Designing a Minibinder for a Caulobacter DUF3768 Protein

The target is a DUF3768 domain-containing protein from Caulobacter, and the sequence shown may be a single domain of it. The binding site spans several strands, the loops around them and a short helical stretch. The binder, a helical protein of 73 residues, meets it with helices 1 and 3.

Target sequence: MTTIDASPVRELNDRFRMEVDHTLGRWVITSALNAKGPLFVQRACRAVQTFTAFGPENDPFGEHDCATLTLDNEAIIWKIDTYLDAEMKYAADHPEDPKRSYRVMTVMLSSDY

Starting design: QDFSEIFREFLEEAKELIEEAGGDDAEAAREKLLYLYDRFLAQSGIDPDDEAGRREERIVRIIFGRLLKKLKQ

All structures here are computed, and every change in binding reflects a model's assessment of the predicted interface, not a measurement. Each candidate is made from, and compared with, the best design so far, called the working design.

1. Does I62V/G65E, in binder helix 3, help or harm predicted binding? Prediction: It helps greatly. The smaller V62 rests against the target's I77 and Y113, as the isoleucine did. G65 had no lasting contact with the target, whereas E65 lies against Y113 and hydrogen-bonds to it. That new contact is a plausible source of the gain, and glutamate also suits a helix better than glycine, but the two changes arrive together and neither can take sole credit. Both enter the working design.

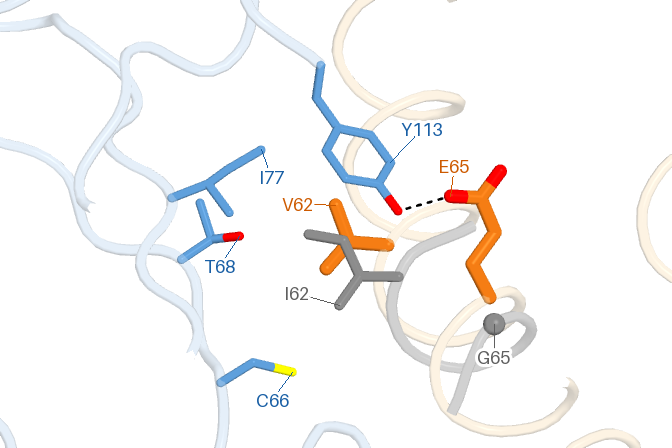
I62V/G65E beside target C66, T68, I77 and Y113, with old side chains in gray, new ones in orange and target residues in blue. Dashes in these pictures mark polar contacts in a single prediction; the text counts only contacts that most of the models share.

2. Does the F7R candidate, changed in helix 1, show enhanced affinity over the working design? Prediction: No, its affinity is comparable. The binder's F7 only grazes target E57, while R7 forms a hydrogen bond to that residue's backbone. Arginine seems a natural neighbor for an acidic loop, yet the added bond brings no clear benefit here. The working design keeps F7.

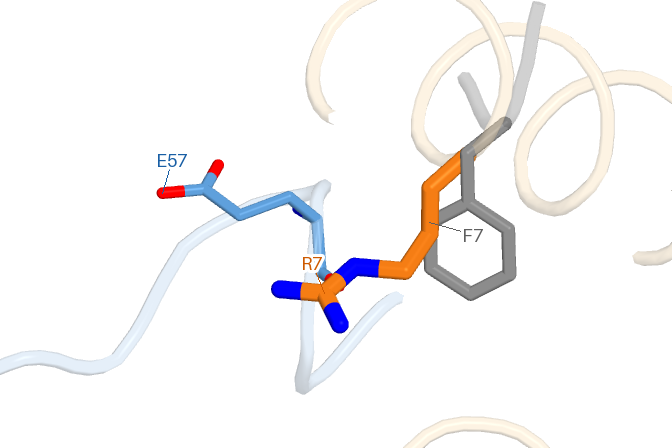
F7R next to target E57.

3. True or false: L11I, in helix 1, alters predicted binding very little? Prediction: True. The binder's L11 leans on target E57, and I11 keeps that contact while also reaching P60. The two side chains are equally large and similarly hydrophobic, which probably lets either cover this part of the loop. The change is not kept.

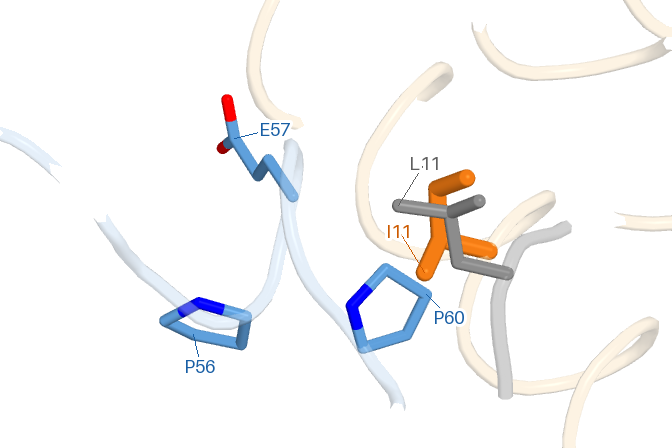
L11I with target P56, E57 and P60.

4. Does the R58D/L67E candidate, with both changes in helix 3, hold the target more tightly? Prediction: Seemingly not; its grip loosens greatly. The binder's R58 hydrogen-bonds to the backbone of target S110 and lies along S111 and Y113, whereas D58 hydrogen-bonds to S110 and touches I77. L67 brushes target P60 and F61, but E67 makes no lasting contact.

The whole binder also shifts. Its L11 leaves target E57 and its K15 leaves P60 and F61, while its F3 and S4 settle on P60 and its F7 on F61. Adding negative charge near a largely acidic site may be to blame, though the effects of the two changes cannot be separated. Neither is kept.

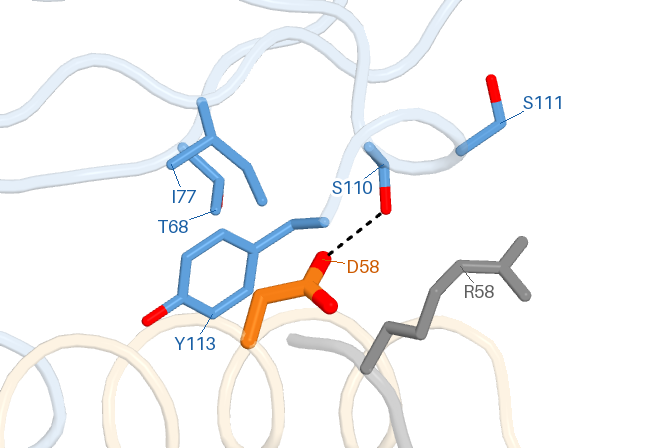
R58D among target T68, I77, S110, S111 and Y113.

5. Is E65L, in helix 3, a help or a harm to predicted binding? Prediction: A harm. Leucine still rests on target Y113, but it cannot form the hydrogen bond that glutamate made. Nearby, the binder's R58 loses its bond to the backbone of target S110, and its R61 comes away from Y113. A polar side chain appears to suit this edge of the site better than a purely hydrophobic one. E65 stays.

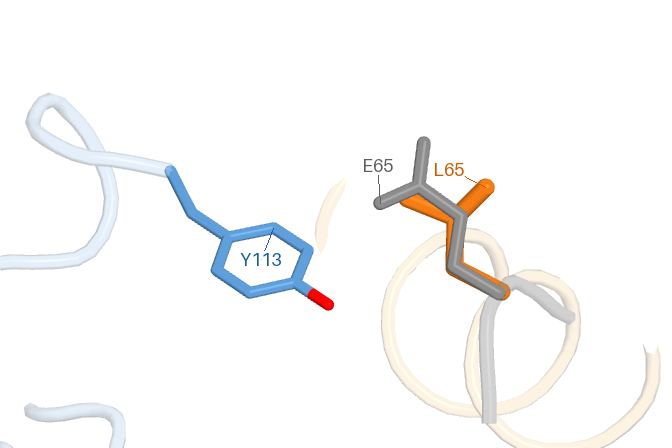
E65L beside target Y113.

6. Is the I59F candidate, changed in helix 3, expected to have higher affinity than the working design? Prediction: Yes, its affinity is enhanced. The binder's I59 touches target T68, while the larger F59 spreads across N58, C66, A67 and T68. The binder's V62 also gains contact with target C66. The flat ring probably covers the strand surface more fully, outweighing the loss of the hydrogen bond from binder R58 to the backbone of target S110. I59F is carried forward.

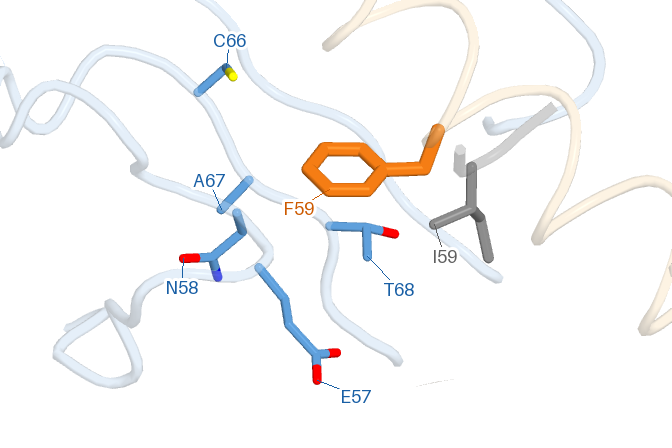
I59F with target E57, N58, C66, A67 and T68.

7. True or false: F59Y, at the same position, makes little difference to predicted binding? Prediction: False; binding deteriorates. Tyrosine adds only a hydroxyl group, yet Y59 gives up target N58, C66 and A67 and retains just T68. The binder's V62 also loses target C66, and its L67 loses F61. The likely explanation is that the hydroxyl does not fit where the phenylalanine ring sits, and so disturbs the packing along the helix. F59 stays.

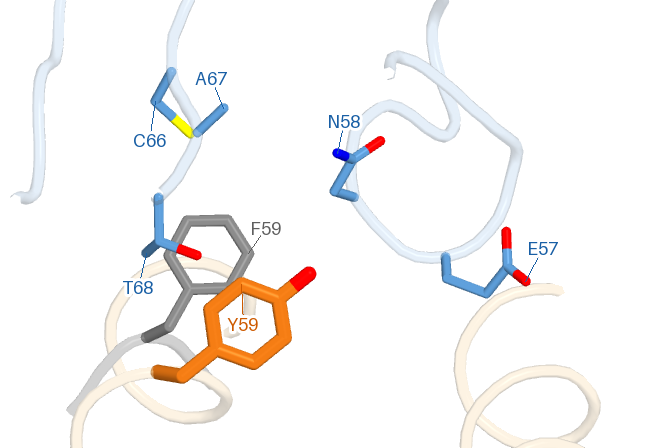
F59Y with target E57, N58, C66, A67 and T68.

8. Does the K70R candidate, changed near the end of helix 3, take a firmer hold of the target? Prediction: Seemingly not; its grip stays similar. Like lysine, arginine lies against target F61 and forms a salt bridge with E63. Each offers a long stem for the aromatic ring and a positive tip for the acid, which would explain why they are interchangeable. The working design keeps K70.

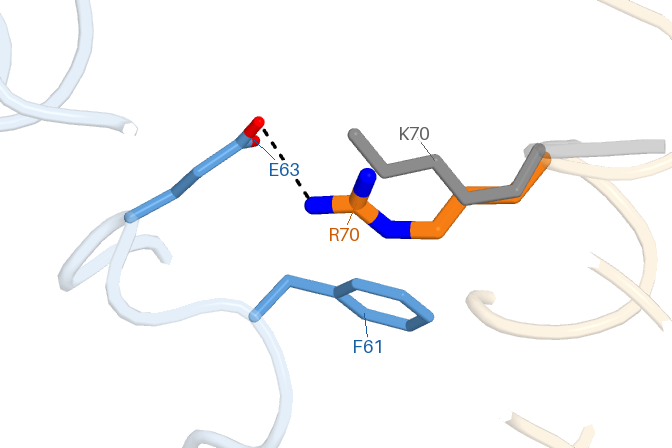
K70R beside target F61 and E63.

9. Does R66Y, in helix 3, strengthen or weaken predicted binding? Prediction: It weakens it severely. The binder's R66 forms salt bridges with target D65 and D81, hydrogen-bonds to the backbone of I80 and rests against D65 and C66, although it also sits near the like charge of K79. With tyrosine, no reliable binding arrangement emerges, so there are no new contacts to describe. A neutral ring presumably cannot replace a positive group held between acids. R66 stays.

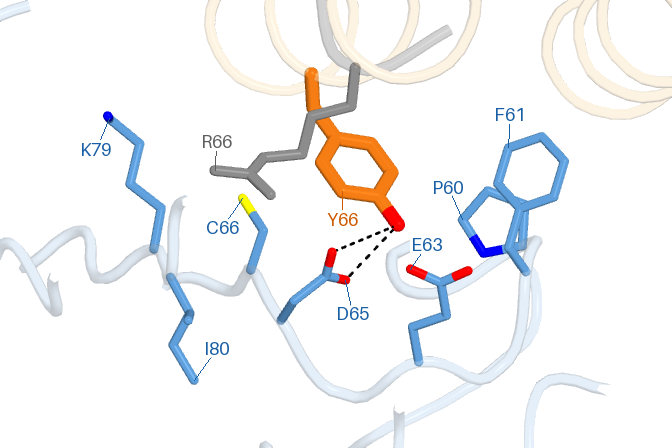
R66Y among target P60, F61, E63, D65, C66, K79 and I80.

10. Does the L11H candidate, changed in helix 1, show greater affinity than the working design? Prediction: No, its affinity is sharply diminished. H11 keeps leucine's contact with target E57, adds P60 and hydrogen-bonds to the backbone of P56, while the binder's R8 loses contact with E57. These contacts do not readily explain so large a drop. Since isoleucine is tolerated, the position may prefer an aliphatic side chain to a polar ring. L11 stays.

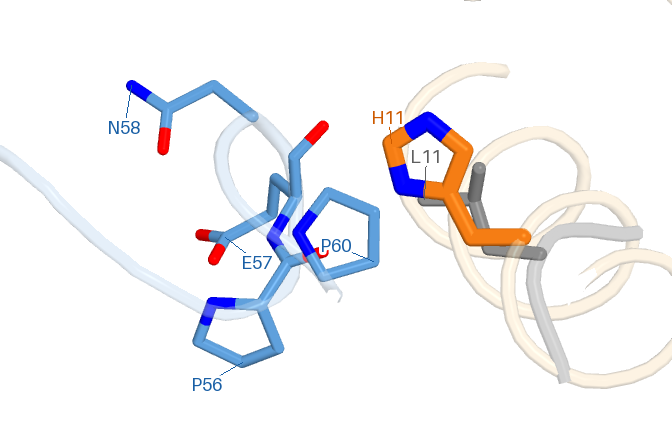
L11H with target P56, E57, N58 and P60.

11. True or false: K72P, in the binder's loop after helix 3, leaves predicted binding much as it is? Prediction: False; binding improves. Neither lysine nor proline makes lasting contact with the target here, so the contacts offer no explanation. Proline restricts the backbone and might steady the end of the chain, but that is conjecture. K72P joins the working design.

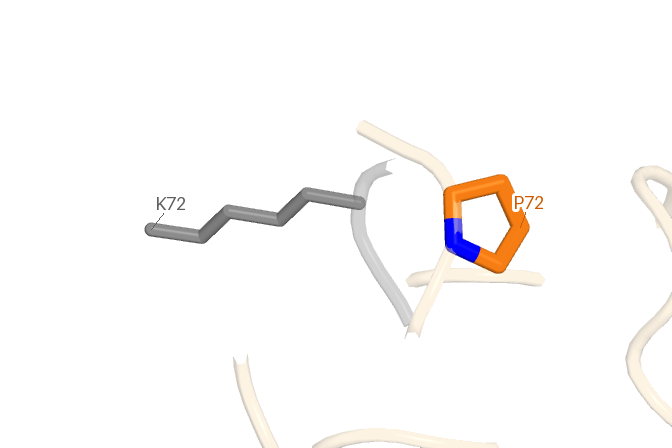
K72P, with no target residue close enough to be drawn.

12. Does the K15H/K70V candidate, changed in helices 1 and 3, cling to the target more tightly? Prediction: Seemingly not; its grip is far looser. In the working design, K15 hydrogen-bonds to the backbone of target P60 and lies over P60 and F61, while K70 touches F61 and pairs with E63. With histidine and valine in their places, the model cannot position the binder with confidence. Shortening both side chains that meet F61 may leave this loop poorly held, but the candidate does not show how much each change matters. Both lysines stay.

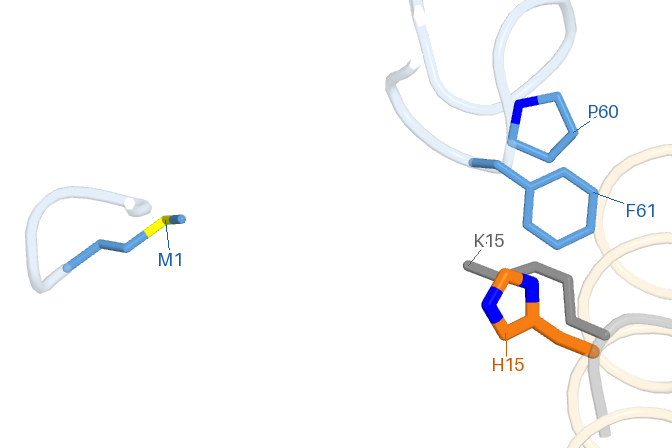
K15H near target M1, P60 and F61.

13. Does L11I help or harm predicted binding now that the working design carries F59 and P72? Prediction: Neither, really. Isoleucine rests on target E57 just as leucine does, this time without reaching P60. The result again suggests that either aliphatic side chain serves. L11 is retained.

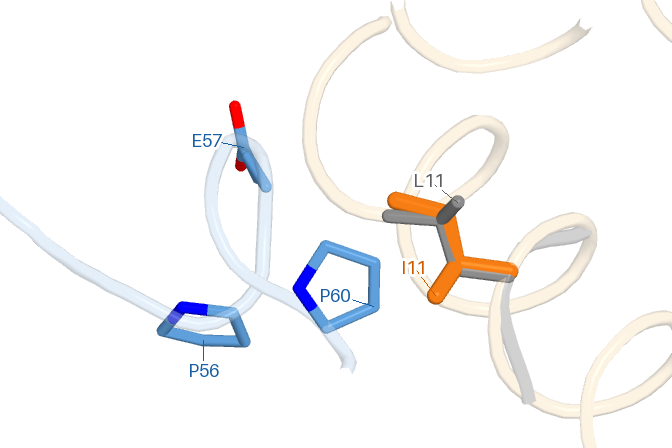
L11I beside target P56, E57 and P60.

14. Does F7R, made in the present working design, give enhanced affinity? Prediction: Yes, enhanced. F7 now rests on target E57, and R7 replaces that contact with a hydrogen bond to the E57 backbone. The binder's L11 gains contact with target P60, while its S4 loses a hydrogen bond to E57. The same arginine bond formed in candidate 2 without benefit, so it cannot be the whole explanation. The value of this change may depend on I59F or K72P, both adopted since. F7R is carried forward.

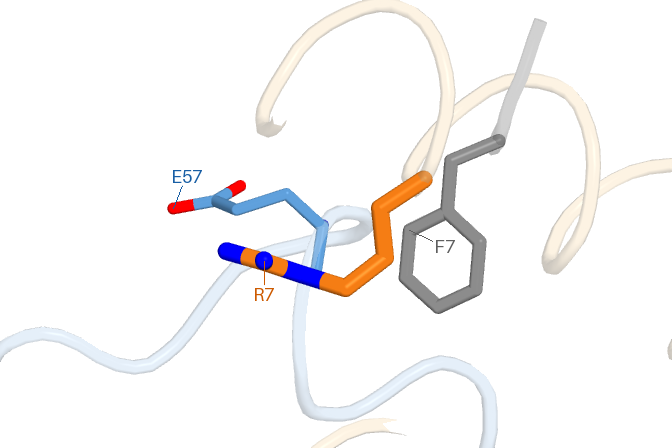
F7R beside target E57.

15. True or false: R8K/E65Q, in helices 1 and 3, has little effect on predicted binding? Prediction: True. The binder's K8 lies against target P56 and E57, as arginine did. Q65 only skims target Y113, where glutamate made a hydrogen bond. That bond therefore seems dispensable, at least alongside R8K, and the setback with leucine in candidate 5 may reflect a broader preference for polarity at this position. Neither change is kept.

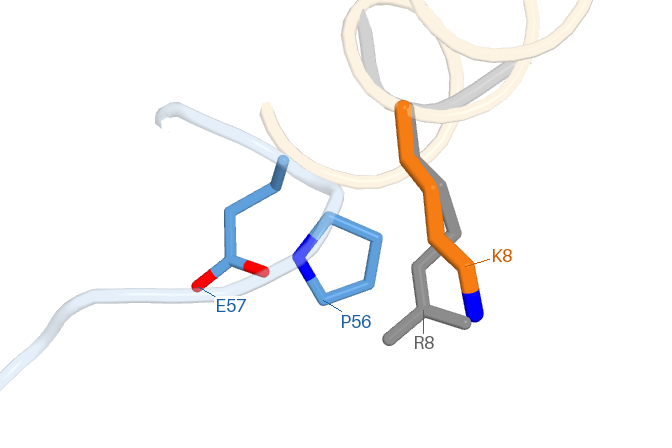
R8K with target P56 and E57.

16. Does the K70T candidate, changed in helix 3, hold on to the target more firmly? Prediction: Seemingly not; its grip loosens greatly. The binder's K70 lies against target F61 and forms a salt bridge with E63, whereas T70 has no lasting contact with the target. Threonine is short and uncharged, so it probably can do neither job. This fits the tolerance for arginine, and suggests that valine here could have contributed to the loss in candidate 12. K70 stays.

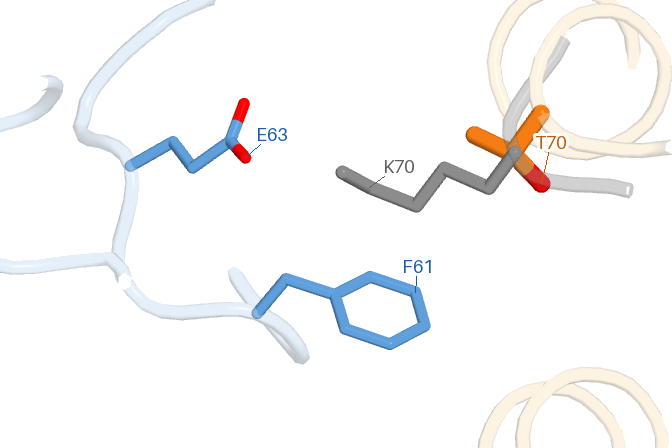
K70T beside target F61 and E63.

The best design overall is candidate 14, which carries F7R/I59F/I62V/G65E/K72P. Its interface is modelled with confidence, and it is predicted to bind far better than the starting design.

Final design: QDFSEIRREFLEEAKELIEEAGGDDAEAAREKLLYLYDRFLAQSGIDPDDEAGRREERFVRVIFERLLKKLPQ

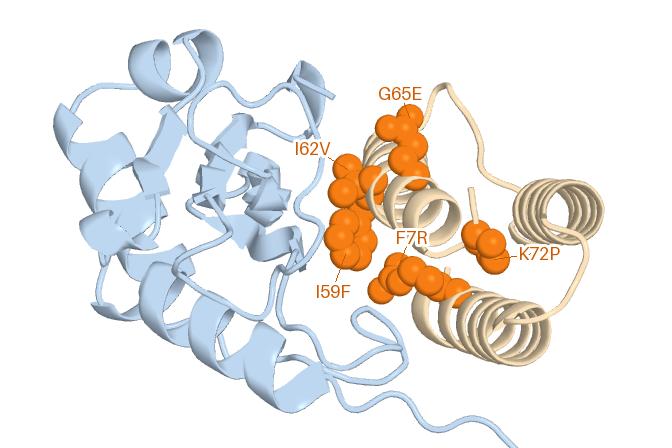
The whole final complex, with the target in pale blue, the binder in pale orange and the side chains that differ from the start as orange spheres.

For this target, the predictions favor a binder whose helix 3 combines nonpolar packing with long, positively charged side chains. Phenylalanine at binder position 59 covers target N58, A67 and T68, and V62 beside it meets C66, I77 and Y113. Arginine at 66 pairs with target D65 and D81, while lysine or arginine at 70 spans F61 and E63. A polar residue at 65, such as glutamate, suits the neighborhood of target Y113.

Along helix 1, which follows the target loop from P56 to F61, the predictions favor leucine or isoleucine at 11 and, in the later design, arginine at 7. Proline at 72 is also favored, although it makes no lasting contact with the target. They disfavor tyrosine at 59 or 66, histidine at 11, leucine at 65 and threonine at 70. The pairs R58D/L67E and K15H/K70V also fare badly, so the cautious choice is to keep the binder's K15, R58 and L67, though none is changed on its own.